Student: Which surface of the target, a DUF5655 domain-containing protein from the Terrabacteria group, does this nanobody cover?

Target: MERRDDELERFFARDPLMLPIYRVLEDRILEEIGADVLIRVQETQITFSDRRVFGCASLPIRRKRDWPRHCLMVTFGLAHRVDAPRIAVATEPYPNRWTHHVLVERPDEIDDELMAWMREAHAFALSKGGAGRPSA

Starting nanobody: QVQLVESGGGLVQPGGSLRLSCAASGFTISDDLMTWVRQAPGKGPEWIAVIFKSDRIGRTDSTKGRFTISRDNAKNTLYLQMTSLKPEDTALYYCAKFSSGRTWKEYRGPGTQVTVSS

Predicted structure:
């Protein structure tokens, strides 16, 4: 806890107002997805994993012109594309694996919709780790 | 309960200085990230400075170098030292804290008015 606090302060040093927003996300992940989710603060991203990485938070390094100057990027993988206005980027690096990026500017944007996507990403990551390849 | 009360505002000429204070009660200010926010008439709130639990400081570009956040933990008081004040700094200034825990909540005081005018 206290070591993570110091890691987070260092991670957010270049955009400190994003730390309170990140804390809302972190708290909701631990409460709603699982208290045993492993959180790892790395140089450019903070990863959330339950045996497999299912999402991350970051400070954007390469920004598109129309992106907010101060935002938290929340990233998650699903088996399908989400078509919603708040999805800033969606890419399909592999068949049936869609990476989504959501830009969060305010704490209240860590809402039930975003958490539903994070829960689905968590379930998707677990199913890939243990699932066979059935079909008909 | 959590209470924040600001003071030290007033009328000041361009180029002047002010020190704002924020007296806190109901919590220990060293336990939380603390921030100063301003709101000019007809504008949304603008976060201008933060101080982390470690005393590491963050600042917004618009006031970089002119405003300094600090706190005195023995007095449970947050400060904003303002220098080289400009008319565009005219605003209601208030301090805020964020809850630590599962549900984000911002606590703020009523604010102190700073007016920079000839």
């Amino acid at each position: 806890m206290e070591r993570r606090d110091d890691e987070l302060e260092r991670f957010f040093a270049r955009d400190p107002l994003m730390l309170p927003i990140y804390r809302v996300l972190e708290d909701r992940i631990l409460e709603e997805i699982g208290a045993d989710v492993l959180i790892r603060v790395q140089e450019t991203q903070i990863t959330f994993s339950d045996r497999r990485v299912f999402g991350c938070a970051s400070l954007p390094i390469r920004r598109k012109r129309d992106w907010p100057r101060h935002c938290l990027m929340v990233t998650f993988g699903l088996a399908h594309r989400v078509d919603a206005p708040r999805i800033a980027v969606a890419t399909e690096p592999y068949p049936n694996r869609w990476t989504h990026h959501v830009l969060v500017e305010r704490p209240d944007e860590i809402d039930d919709e975003l958490m539903a996507w994070m829960r689905e990403a968590h379930a998707f990551a677990l199913s890939k780790g243990g699932a066979g390849r059935p079909s008909a | 309960q959590v209470q924040l009360v600001e003071s030290g505002g007033g009328l000041v000429q361009p180029g002047g200085s002010l020190r704002l204070s924020c007296a806190a009660s109901g919590f220990t200010i060293s336990d939380d990230l603390m921030t100063w926010v301003r709101q000019a008439p007809g504008k949304g709130p603008e976060w201008i400075a933060v101080i982390f639990k470690s005393d590491r400081i963050g600042r917004t570009d618009s006031t970089k170098g002119r405003f300094t956040i600090s706190r005195d933990n023995a007095k449970n008081t947050l400060y904003l030292q303002m220098t080289s004040l400009k008319p565009e700094d005219t605003a209601l200034y208030y301090c805020a804290k964020f809850s630590s825990g599962r549900t984000w909540k911002e606590y703020r005081g009523p604010g102190t008015q700073v007016t920079v005018s000839s």

Tutor: A mostly helical patch near the N-terminus, with both charged and nonpolar side chains. Every structure and binding outcome here is computed, not measured. Numbering is sequential along each chain, without an antibody scheme.

Student: Does the binder mutation R56Y leave binding intact?

Tutor: No, it is predicted to impair binding severely. R56 in CDR2 forms a salt bridge with the target's E9, and the tyrosine candidate cannot be placed reliably. This acidic spot probably needs a positive partner.

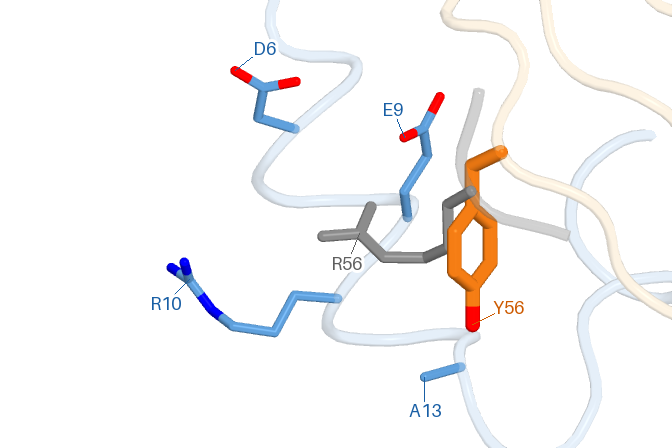
R56Y near target D6, E9, R10 and A13, with the old side chain gray, the new one orange and target residues blue. Throughout, dashed lines are the polar contacts of just the one model drawn; the text follows the consensus of the predictions, so the two can differ.

Student: Would you keep G58L or drop it?

Tutor: Drop it; predicted binding suffers. G58 in CDR2 only grazes the target's P16, and leucine leaves the binder's position uncertain, perhaps because it is too bulky.

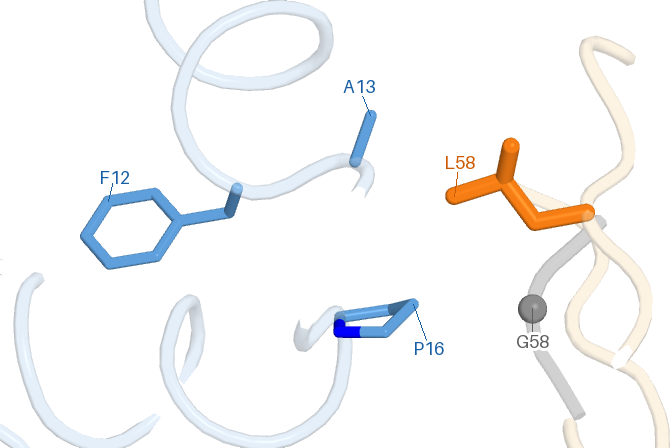
G58L beside target F12, A13 and P16.

Student: Would you expect G58A to destabilise the complex?

Tutor: No, it is likely much stabilised, so this becomes the working design. Alanine brushes the target's A13 as well as P16, suggesting room for a methyl group. Elsewhere, binder F98 gains contact with target L17, while binder K53 loses its salt bridge to target D5.

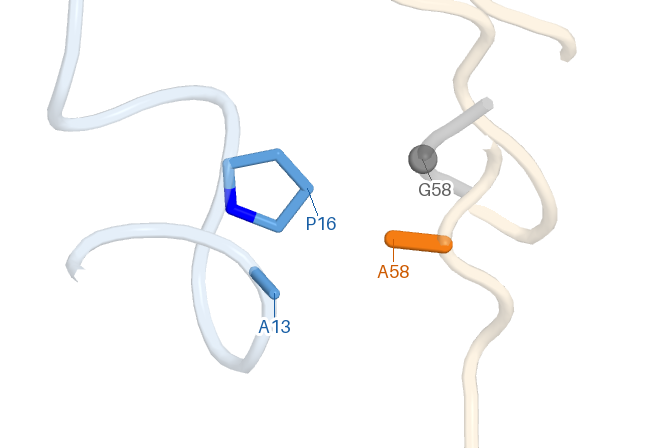
G58A beside target A13 and P16.

Student: Would F98Y hurt the binder's grip?

Tutor: No, predicted binding holds steady, and the working design stays. Either ring at this CDR3 position rests against the target's L17, so the hydroxyl seems to add little.

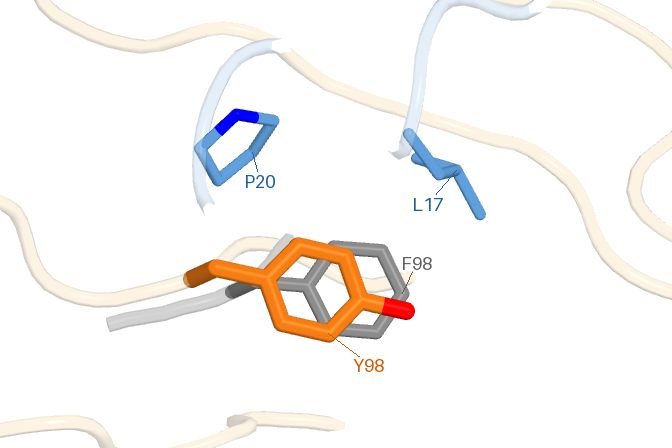
F98Y with target L17 and P20.

Student: Is E106G worth making?

Tutor: Probably not; binding is predicted to fall sharply, with no dependable pose. E106 in CDR3 has no stable target contact, so contacts don't explain this. Glycine may loosen the loop.

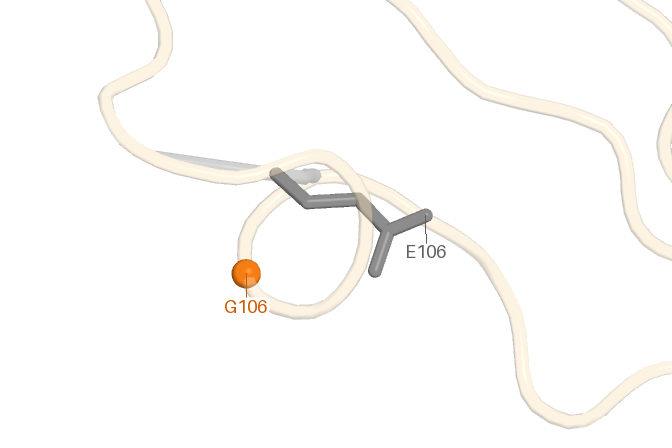
E106G overlaid on the earlier pose, with no target residue close enough to draw.

Student: Where does K53Y with W104K stand against the working design?

Tutor: Far behind in predicted binding. K53 in CDR2 skims the target's M1 and E9, while W104 in CDR3 lies against its I21 and P107. The candidate has no convincing placement. Putting a charge on that nonpolar patch may be costly, but neither mutation is tested alone.

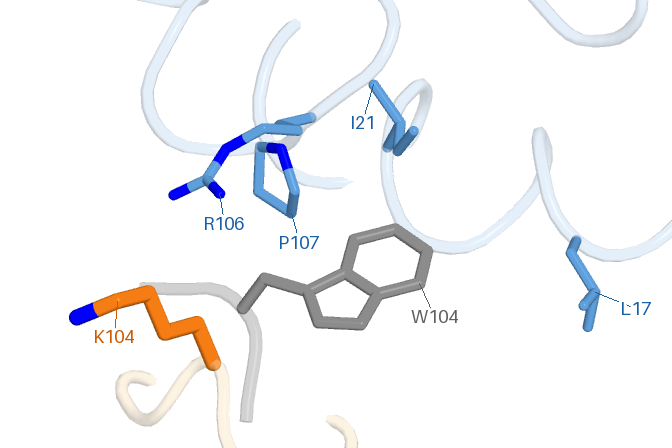
W104K overlaid on the earlier pose, with target L17, I21, R106 and P107.

Student: Does S54H leave binding intact?

Tutor: No, it impairs predicted binding. S54 in CDR2 touches the target's M1 and hydrogen-bonds to its E9. Histidine keeps a bond to E9 and leans on D5 and E9 instead of M1. The smaller serine may simply fit better.

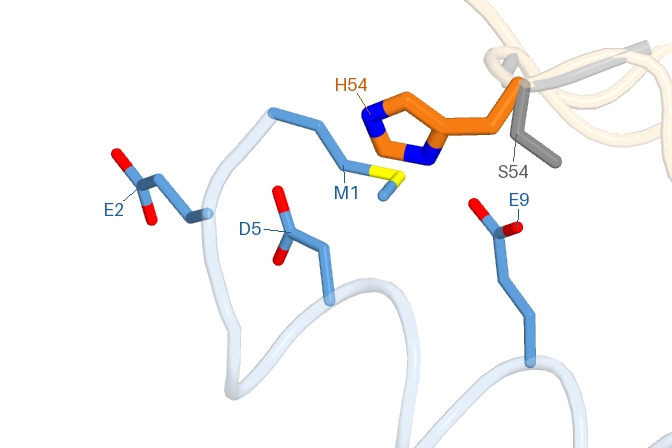
S54H among target M1, E2, D5 and E9.

Student: Would you keep F52M?

Tutor: Drop it; computed binding suffers badly. F52 in CDR2 sits against the target's E9, P16 and L19. Methionine loses L19 and the binder shifts: its framework W47 moves from target P16 and L17 to P20 and P107, and its R56 loses a salt bridge to target D6. The phenyl ring probably helps set the binder's position.

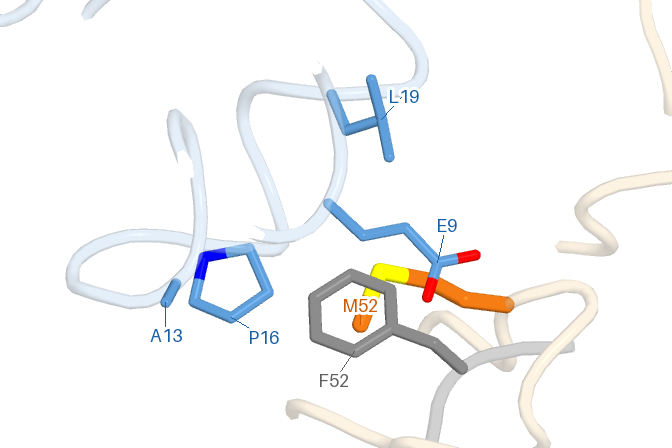
F52M with target E9, A13, P16 and L19.

Student: Would you expect D31N to destabilise the complex?

Tutor: No, stability likely stays the same, and D31 remains. Neither residue at this CDR1 position makes lasting contact with the target, which may be why the charge matters little.

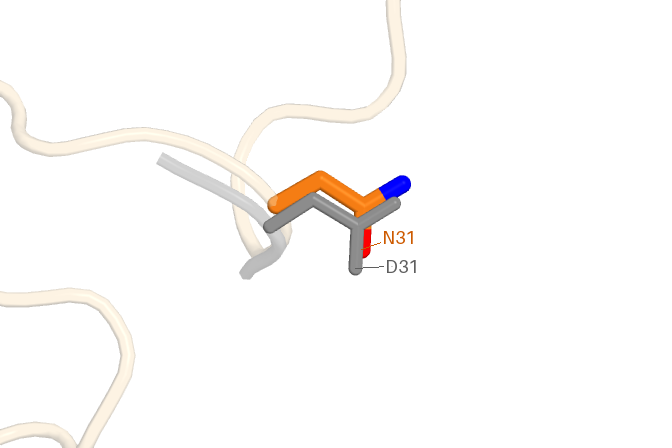
D31N, with no target residue near enough to show.

Student: Would D55G together with F98Y hurt the grip?

Tutor: No, the pair is predicted to improve it, and both join the working design. Y98 keeps the target's L17 and adds P20, while position 55 in CDR2 has no steady contact before or after. Since F98Y alone is neutral, the gain may come from glycine easing the loop's turn, from removing a negative charge, or from the combination.

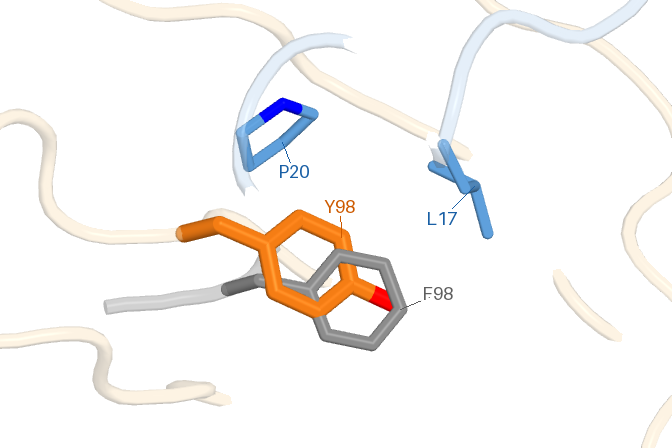
F98Y, one of the paired mutations, with target L17 and P20.

Student: What about W104Y? Worth it?

Tutor: Probably, yes. A gain in binding is predicted, and it is carried forward. Tryptophan here covers the target's P20, V24 and P107; tyrosine keeps both prolines and trades V24 for I21. Binder R102 also loses a salt bridge to target E32 but leaves the like-charged R28. Better ring fit or less repulsion could explain the gain.

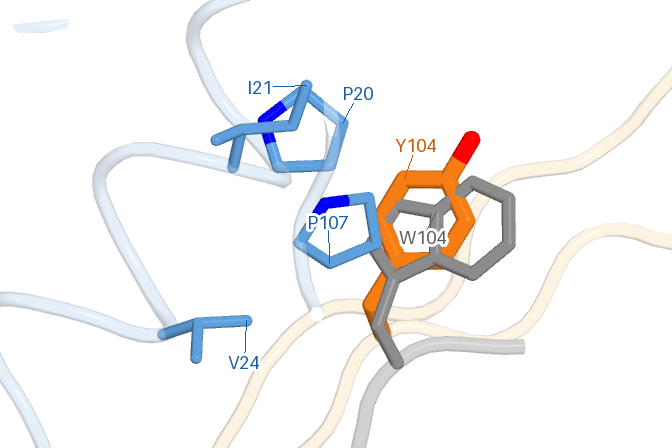
W104Y against target P20, I21, V24 and P107.

Student: Where does F52Y stand relative to that design?

Tutor: Far behind, by prediction. Of the target's E9, P16 and L19, tyrosine retains only E9. Binder S54 also loses its backbone hydrogen bond to E9, and binder A58 comes off target A13. There seems to be no room for the hydroxyl.

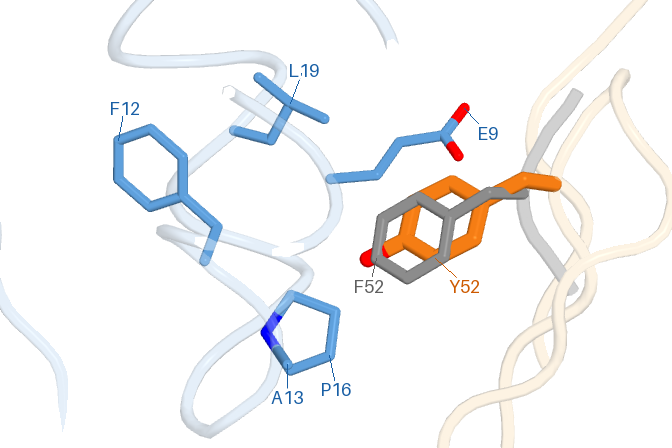
F52Y with target E9, F12, A13, P16 and L19.

Student: Do T35V and Y104R together leave binding intact?

Tutor: No, modelled binding is greatly impaired. Position 35 in CDR1 meets the target's L17 either way. Arginine at 104 leaves the target's P20, I21 and P107 for V24 and the similarly charged R28, and binder S54 loses its backbone bond. Lost packing and repulsion are plausible causes, though valine may contribute.

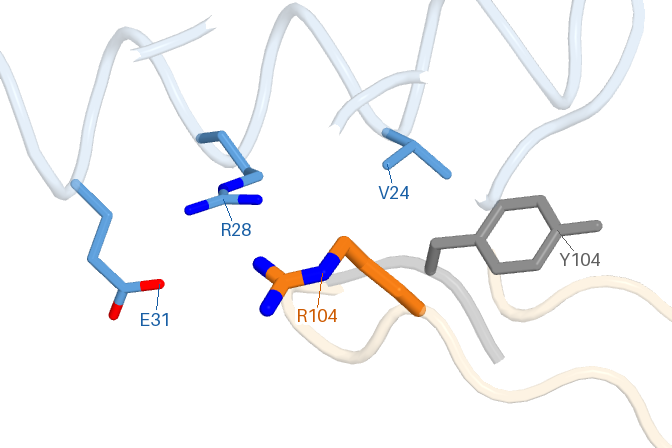
Y104R near target V24, R28 and E31, with the old binder overlaid on the new pose.

Student: Keep I57T or drop it?

Tutor: Either way; predicted binding doesn't shift, so I57 stays. Neither side chain at this CDR2 position steadily engages the target. New contacts elsewhere, including binder L33 with target P20, bring no clear benefit.

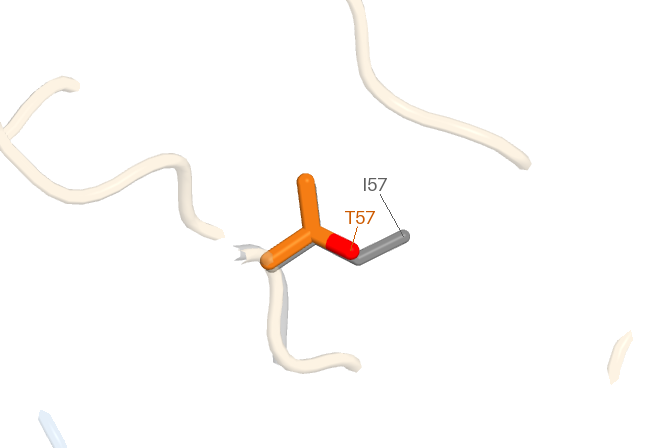
I57T, with no target residue within drawing range.

Student: Would you expect L33I with F52Y to destabilise the complex?

Tutor: Yes, it is likely much destabilised, with no trustworthy pose. Beforehand, L33 in CDR1 only grazes the target's P16 and L17, while F52 holds its E9, P16 and L19. F52Y alone could account for the loss, so the effect of L33I is unknown.

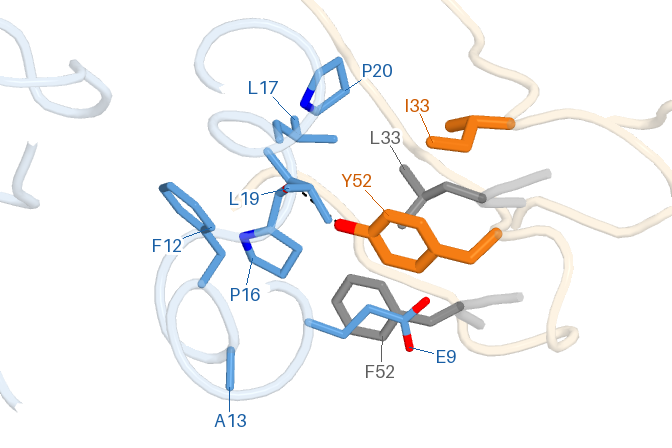
L33I and F52Y with target residues including E9, P16, L17 and L19.

Student: Would G101N weaken the grip?

Tutor: No, binding is expected to hold steady, and glycine stays. G101 in CDR3 lightly touches the target's R23 and D27, and asparagine just brushes D27. Such marginal contact probably contributes little.

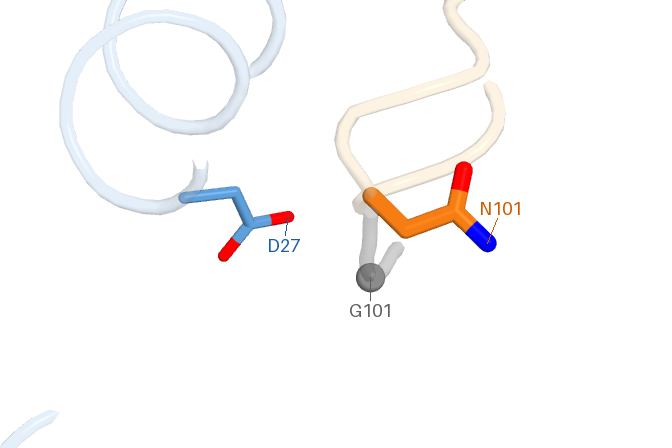
G101N beside target D27.

Student: Is F52W worth making?

Tutor: Probably not; a steep fall in binding is predicted. Tryptophan still reaches the target's E9, P16 and L19, but binder S54 loses its backbone bond to E9, and binder R56 no longer lies against target E9 and R10. The larger ring may displace the rest of CDR2.

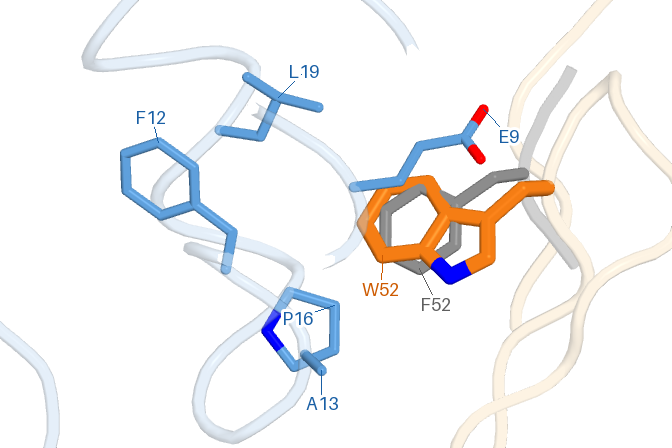
F52W with target E9, F12, A13, P16 and L19.

Student: Which candidate ranks best overall?

Tutor: The one carrying D55G, G58A, F98Y and W104Y, predicted to bind far better than the start: QVQLVESGGGLVQPGGSLRLSCAASGFTISDDLMTWVRQAPGKGPEWIAVIFKSGRIARTDSTKGRFTISRDNAKNTLYLQMTSLKPEDTALYYCAKYSSGRTYKEYRGPGTQVTVSS

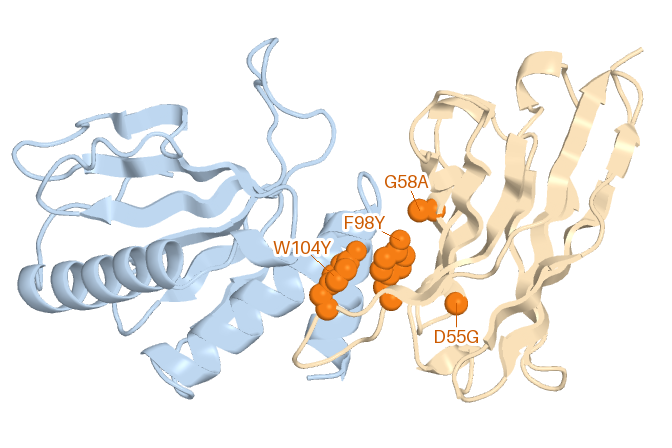
The final complex, with the target pale blue, the binder pale orange and side chains that differ from the start as orange spheres.

Student: So what does this target want from a binder?

Tutor: The predictions favor a closely fitted CDR2: phenylalanine at 52 against the target's E9, P16 and L19, serine at 54 bonding to its E9, arginine at 56 pairing with its D6 and E9, and a small alanine at 58 against its A13.

On the nonpolar patch, binder T35, W47 and V50 cover the target's P16 and L17. Tyrosine at 98, favored together with glycine at 55, meets target L17 and P20, and tyrosine at 104 spans target P20, I21 and P107.

The predictions argue against methionine, tyrosine or tryptophan at binder position 52, bulk at 54 or 58, tyrosine at 56 and glycine at 106. A positive charge at 104 also looks best avoided, although that evidence comes only from paired mutations.